Binder mutations against a NifU C-terminal domain-containing protein

The target is the NIF system FeS cluster assembly NifU C-terminal domain-containing protein from Veillonellaceae.

Target sequence: MPTLTQLESLFNKKIRPSLQSHGGNVEIISYENNHLHIRLTGQCSGCPSALITTEELITQTVQEHFPEIKRVQLAFGVSASLIETAKQMLQKSKGAKHS

Starting minibinder sequence: SLFMIRELFRETREFLKRKKKEEPEYADKIEKIIKLLNMVEREAKTKEKVVDGIKAVFNLMKYNLGISLREMYPLLKLLEEVANN

Backbone model:
């Protein structure tokens, strides 16, 4: 199972040079339970086609080096109040009273 | 444009409704995501709140449904259209 240090090294060696040549970059948010969460920054963060292509390329590169990684997922930052509202809605949809 | 934004909300809602039918195990989660999307469209009063709400919908869809960014294209386009207007 790769460490965050190993993932950062892979990103610096195989991923970031290509992104930086087009004015973009990538941040590793977390790696837990074989799920890698990332956030794209710079010029590649605002175009739907670029987001799609970049996530697919990063996924391919990461899984080639660390096959145990199940998912590479893009995430956005959102306000804490809206996160709380969304969590409450999802908890109610699981249906049980919580006592 | 406002028409484009309304169309993209509609397309995203229709995608979620199709997913609800296809994946009954996740139907309750999908219904709550649809409710959040509708709340954002109807009740968000500023561009910043709409953008934040669309991002929350995105994160919920991506994390809970395991769908690709290609499948989420209308939502990504919606985020682009709102952010640029």
């Amino acid at each position: 199972m790769p460490t965050l240090t190993q993932l950062e090294s892979l990103f610096n060696k195989k991923i970031r040079p290509s992104l930086q040549s087009h004015g973009g970059n990538v941040e590793i948010i977390s790696y837990e339970n074989n799920h890698l969460h990332i956030r794209l920054t710079g010029q590649c963060s605002g175009c739907p086609s670029a987001l799609i292509t970049t996530e697919e390329l990063i996924t391919q590169t990461v899984q080639e080096h660390f096959p145990e990684i199940k998912r590479v997922q893009l995430a956005f930052g959102v306000s804490a109040s809206l996160i709380e509202t969304a969590k409450q809605m999802l908890q109610k949809s699981k249906g049980a009273k919580h006592s | 444009s406002l028409f484009m934004i309304r169309e993209l909300f509609r397309e995203t809602r229709e995608f979620l409704k199709r997913k609800k039918k296809e994946e009954p195990e996740y139907a309750d989660k999908i219904e709550k995501i649809i409710k959040l999307l509708n709340m954002v469209e109807r009740e968000a009063k500023t561009k910043e709140k709409v953008v934040d709400g669309i991002k929350a919908v995105f994160n919920l869809m991506k994390y809970n449904l395991g769908i690709s960014l290609r499948e989420m294209y209308p939502l990504l386009k919606l985020l682009e259209e709102v952010a640029n207007n």

All structures and binding outcomes here are computed predictions, not measurements.

1. What happens when the starting binder takes lysine 32 to histidine in helix 2 and asparagine 59 to valine in helix 3? Result: the mutant ranks worse and cannot be placed reliably on the target. Lys32 only grazes target Leu90, whereas Asn59 hydrogen-bonds to the backbone of target Phe76. A valine side chain cannot make that bond, which may explain the decline, though neither mutation is tested alone. The starting design remains the running best.

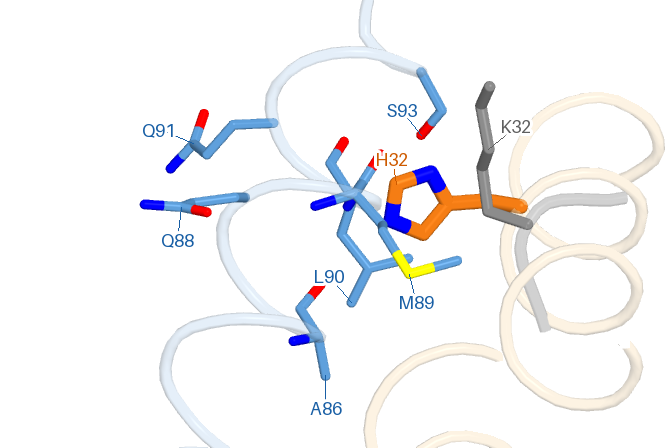
Lysine 32 to histidine, overlaid on the earlier pose, with the old side chain gray, the new one orange and target residues, including Met89 and Leu90, blue. Throughout, dashed lines are the polar contacts of just the one model drawn; the discussion ignores those that don't recur across predictions.

2. What about leucine 36 to phenylalanine, in helix 2? Result: this mutant is predicted to bind far better and becomes the running best. Leucine rests against target Met89 alone, while phenylalanine also reaches Leu82, Thr85 and Ala86 on the same target helix. The broad ring probably covers nonpolar surface that leucine leaves open. Nearby, binder Lys32 engages target Leu90.

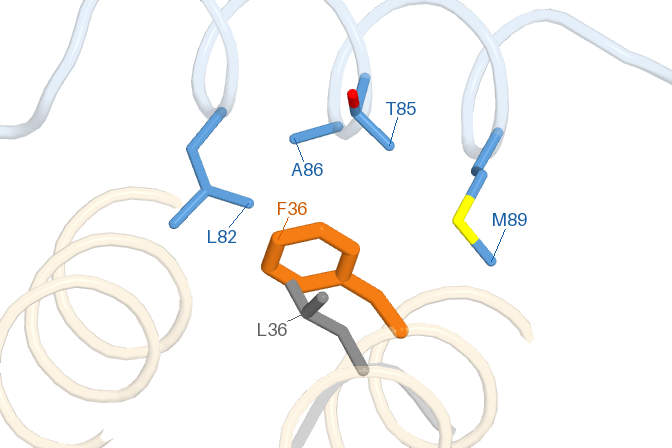
Leucine 36 to phenylalanine, with target Leu82, Thr85, Ala86 and Met89.

3. How does the binder fare with tyrosine 63 to phenylalanine in helix 3 and glutamate 80 to phenylalanine in helix 4? Result: the modelled interface improves, and both mutations carry forward. Phe63 keeps target His37 and adds Gln73 and Ala75. Where Glu80 meets only target Pro48, Phe80 also covers Gly46, Cys47 and Leu51, a largely nonpolar patch that plausibly prefers a ring to a charge. Either mutation could supply the gain.

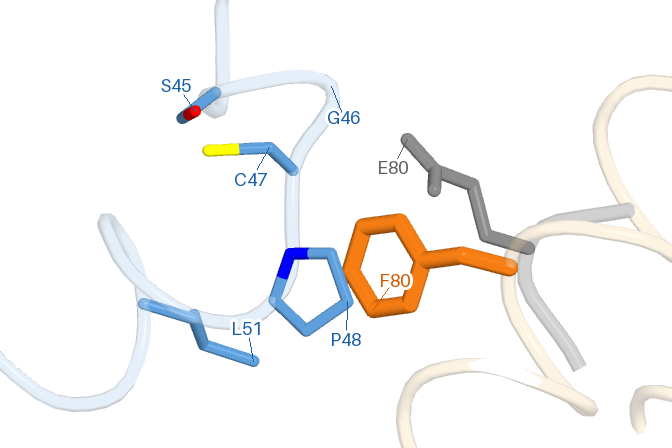
Glutamate 80 to phenylalanine, with target Gly46, Cys47, Pro48 and Leu51.

4. What follows from lysine 55 to tyrosine, in helix 3? Result: it is predicted to weaken binding, so lysine stays. Tyrosine retains target Phe76 and adds Val78, but binder Phe36 loses target Leu82 and Thr85, and binder Asp52 loses its hydrogen bond to the backbone of target Ser79. The bulky ring seems to gain locally at its neighbours' expense.

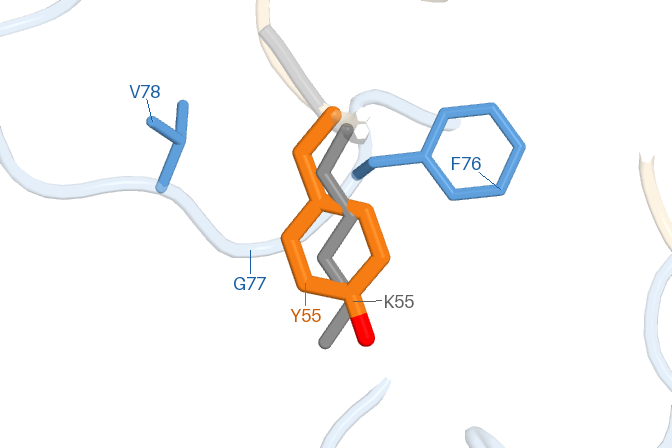
Lysine 55 to tyrosine, beside target Phe76, Gly77 and Val78.

5. What if asparagine 59 to leucine in helix 3 accompanies phenylalanine 80 to tyrosine in helix 4? Result: the pair is far inferior by the score and is dropped. Leu59 adds contact with target Val78 but forfeits the hydrogen bond to the Phe76 backbone, and Tyr80 loses target Leu51. An unpartnered backbone group and a hydroxyl near nonpolar surface could each be costly.

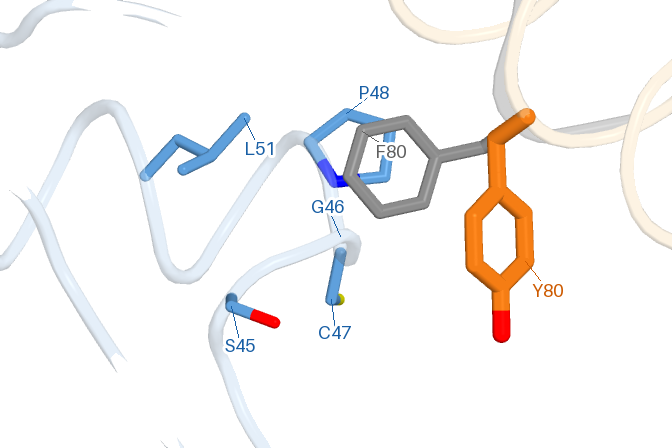
Phenylalanine 80 to tyrosine, near target Gly46, Cys47, Pro48 and Leu51.

6. Where does phenylalanine 63 to isoleucine, in helix 3, leave the design? Result: it ranks about the same, and Phe63 is retained. Isoleucine holds target His37 but gives up Gln73 and Ala75, while binder Lys62 and Gly66 form new contacts with target Gln73. These may compensate, suggesting that the ring is dispensable here.

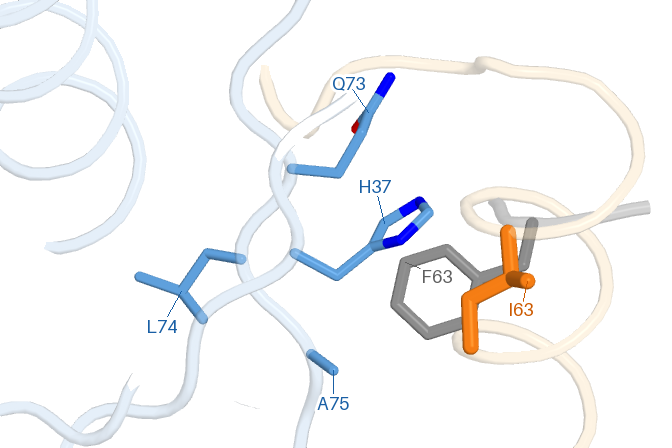
Phenylalanine 63 to isoleucine, with target His37, Gln73, Leu74 and Ala75.

7. What comes of methionine 39 to serine in helix 2 with glycine 53 to leucine in helix 3? Result: the modelled interface deteriorates sharply, and neither is kept. Ser39 lacks methionine's light contact with target Leu82 and Thr85. Leu53 settles against target Leu82, but binder Phe36 loses that residue, and binder Asp52 and Ala56 lose contacts with target Ser79 and Val78. Crowding by leucine is plausible, although the serine may contribute.

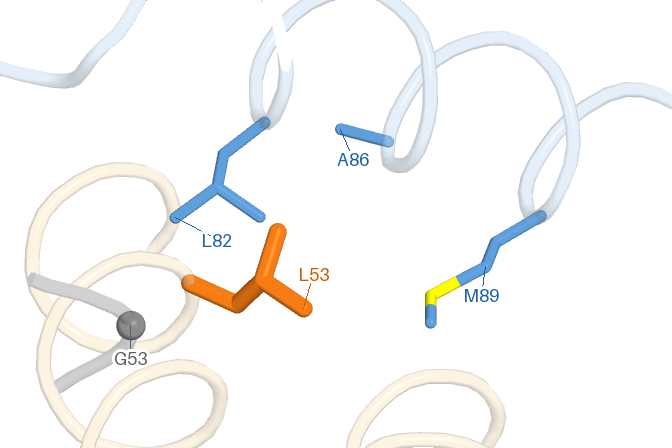
Glycine 53 to leucine, near target Leu82, Ala86 and Met89.

8. How about isoleucine 33 to valine in helix 2 and phenylalanine 58 to proline in helix 3? Result: the mutant ranks far worse, with no dependable binding arrangement, and is set aside. In the running best, Ile33 contacts target Leu90 and Phe58 contacts target Phe76. Proline lacks the backbone hydrogen that a helix relies on and may distort helix 3, but its effect cannot be separated from valine's.

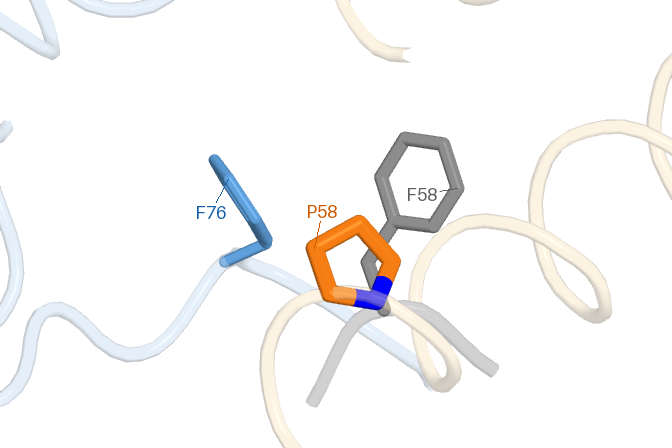
Phenylalanine 58 to proline, beside target Phe76.

9. What does phenylalanine 36 to isoleucine do in helix 2? Result: the mutant is predicted to bind worse, so Phe36 stays. Isoleucine preserves contact with target Ala86 and Met89 but misses Leu82 and Thr85. Both leucine and isoleucine trail phenylalanine here, suggesting that this site rewards the ring's reach as well as its nonpolar character.

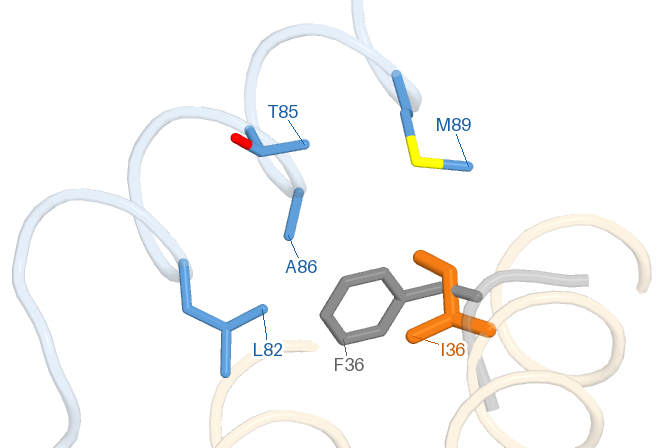
Phenylalanine 36 to isoleucine, with target Leu82, Thr85, Ala86 and Met89.

10. What should we expect from phenylalanine 58 to methionine in helix 3 and tyrosine 73 to glutamine in helix 4? Result: the mutant is superior by the score and becomes the running best. Met58 still meets target Phe76, while binder Gln73 keeps target Ile52 and releases Pro48 and Ser49. Binder Lys62 and Gly66 gain hydrogen bonds to the target's own Gln73. Slimmer side chains may let the binder settle differently, but the contacts do not show which mutation helps.

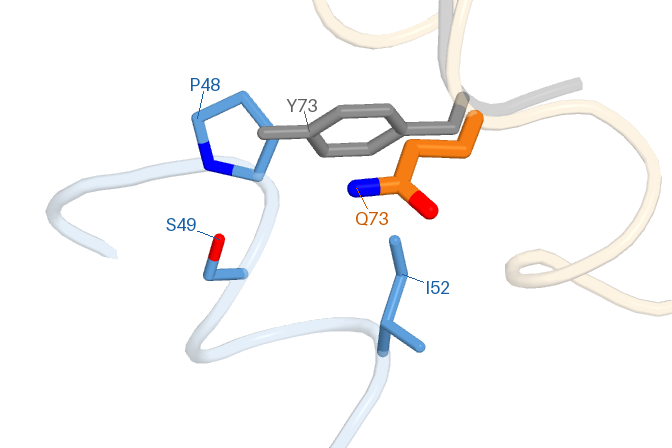
Tyrosine 73 to glutamine, with target Pro48, Ser49 and Ile52.

11. And lysine 35 to alanine, in helix 2? Result: predicted binding is essentially unchanged, and the running best stands. Either side chain merely brushes target Met89, so this position probably contributes little to the interface.

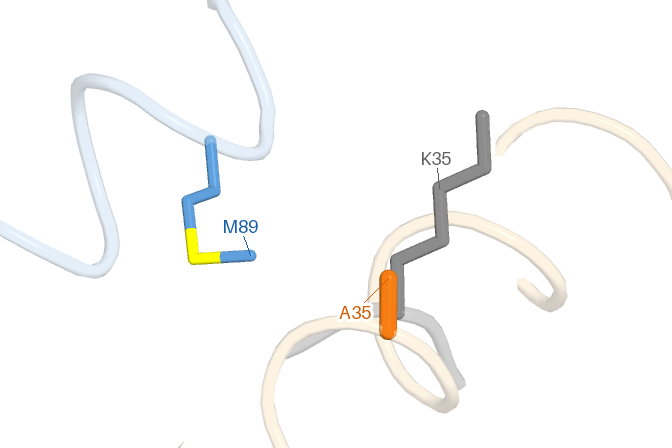
Lysine 35 to alanine, near target Met89.

12. How do leucine 60 to serine in helix 3 and isoleucine 67 to valine in the following loop compare? Result: together they rank worse and are dropped. Leu60 lies against target Ala86 and Leu90, whereas small, polar serine scarcely reaches Leu90. Position 67 goes from slight contact with target Gln73 to a backbone hydrogen bond, which apparently cannot offset the lost nonpolar packing.

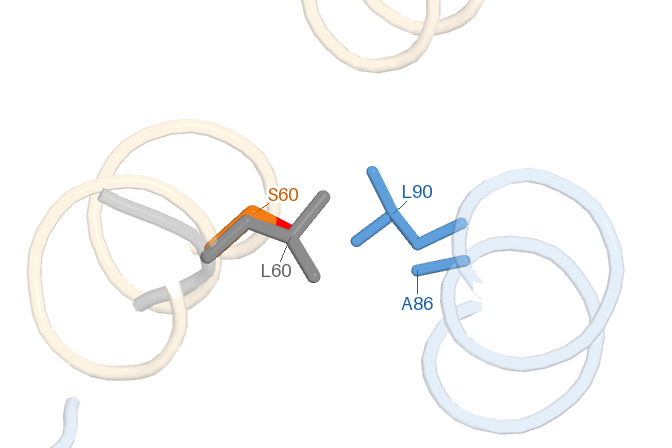
Leucine 60 to serine, with target Ala86 and Leu90.

13. What happens with leucine 69 to lysine and phenylalanine 80 to valine, both in helix 4? Result: the mutant is predicted to bind far worse, its placement is uncertain, and it is discarded. Leu69 nestles among target Leu51, Ile52, Glu55 and Phe76. Despite the glutamate, that mostly nonpolar site probably penalizes a buried charge, and Val80 may be too short to cover target Cys47, Pro48 and Leu51.

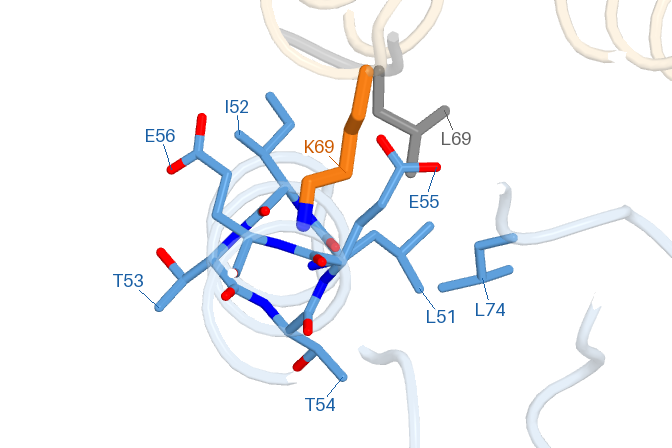
Leucine 69 to lysine, overlaid on the earlier pose near target Leu51, Ile52 and Glu55.

14. What is the effect of lysine 77 to glutamine, in helix 4? Result: the two designs are about level by the score, and lysine remains. Both side chains lean on target Pro48, so that contact does not appear to need a positive charge.

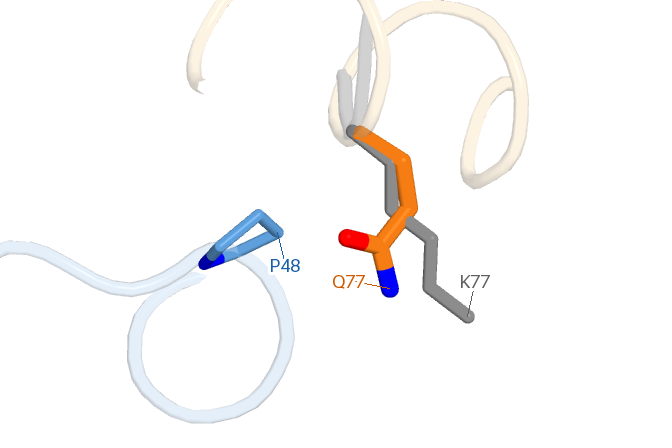
Lysine 77 to glutamine, beside target Pro48.

15. What if helix 4 takes arginine 70 to glutamate and lysine 77 to methionine? Result: the modelled interface deteriorates, and neither mutation carries forward. Arg70 lies against target Ile52 and forms a salt bridge with target Glu56. Glutamate loses both and brings like charges together. Since Met77 preserves contact with target Pro48, the charge reversal is the likelier cause.

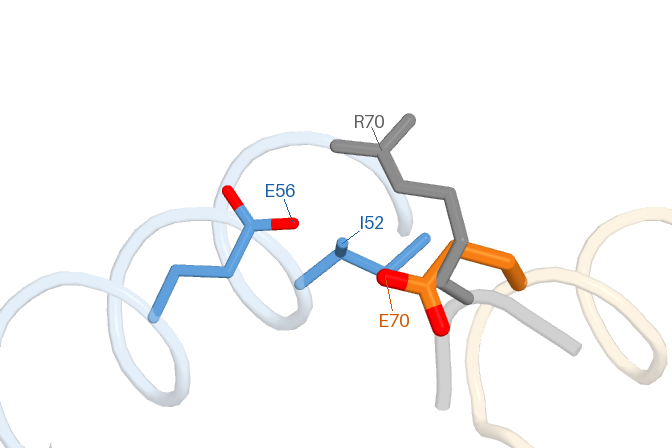
Arginine 70 to glutamate, with target Ile52 and Glu56.

16. How does the design respond to aspartate 52 to glutamate in helix 3 and phenylalanine 80 to serine in helix 4? Result: the pair is predicted to weaken binding and is not kept. Glu52 maintains the contacts with target Ser79 and Leu82 and adds Val78. Ser80 keeps target Pro48 but loses Cys47 and Leu51, and binder Lys77 parts from Pro48. The missing ring is the more plausible culprit, though it is not tested alone.

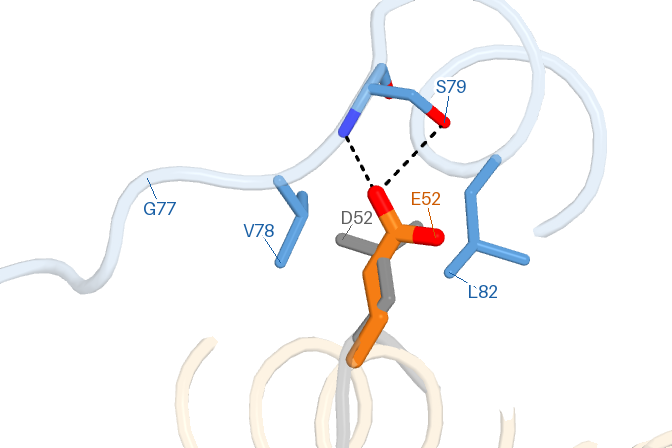
Aspartate 52 to glutamate, with target Val78, Ser79 and Leu82.

The best design overall is mutant 10, which ranks far better than the start and has a confidently predicted interface. It carries leucine 36 to phenylalanine, phenylalanine 58 to methionine, tyrosine 63 to phenylalanine, tyrosine 73 to glutamine and glutamate 80 to phenylalanine.

Final sequence: SLFMIRELFRETREFLKRKKKEEPEYADKIEKIIKFLNMVEREAKTKEKVVDGIKAVMNLMKFNLGISLREMQPLLKLLFEVANN

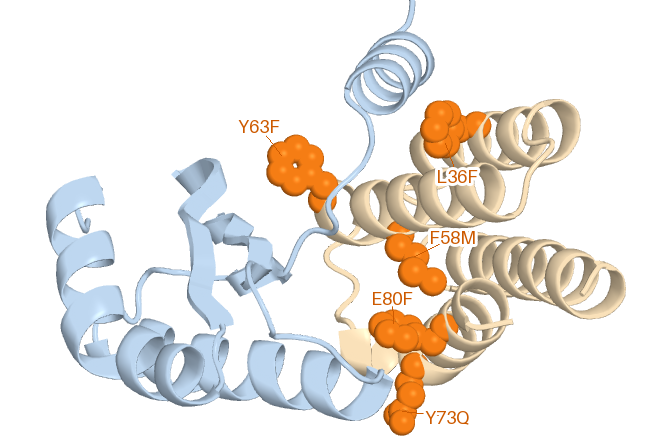
The whole final complex, with the target pale blue, the binder pale orange and side chains that differ from the start as orange spheres.

What does this target want from a binder? The predictions most clearly favor phenylalanine at binder position 36, spanning the target helix from Leu82 to Met89. On the less direct evidence of paired mutations, they favor Phe80 against target Cys47, Pro48 and Leu51, and nonpolar leucines at 60 and 69. They also favor matched polar partners: Asn59 for the backbone of target Phe76, and Arg70 for target Glu56. Binder Met58 and Gln73 are preferred as a pair, while positions 35, 63 and 77 tolerate the single substitutions tried.

The predictions argue against extra bulk at binder positions 53 and 55, proline within helix 3, a charge at 69, an acid at 70, and small side chains at 60 or 80. They favor new contacts that leave the main nonpolar packing and polar pairings intact.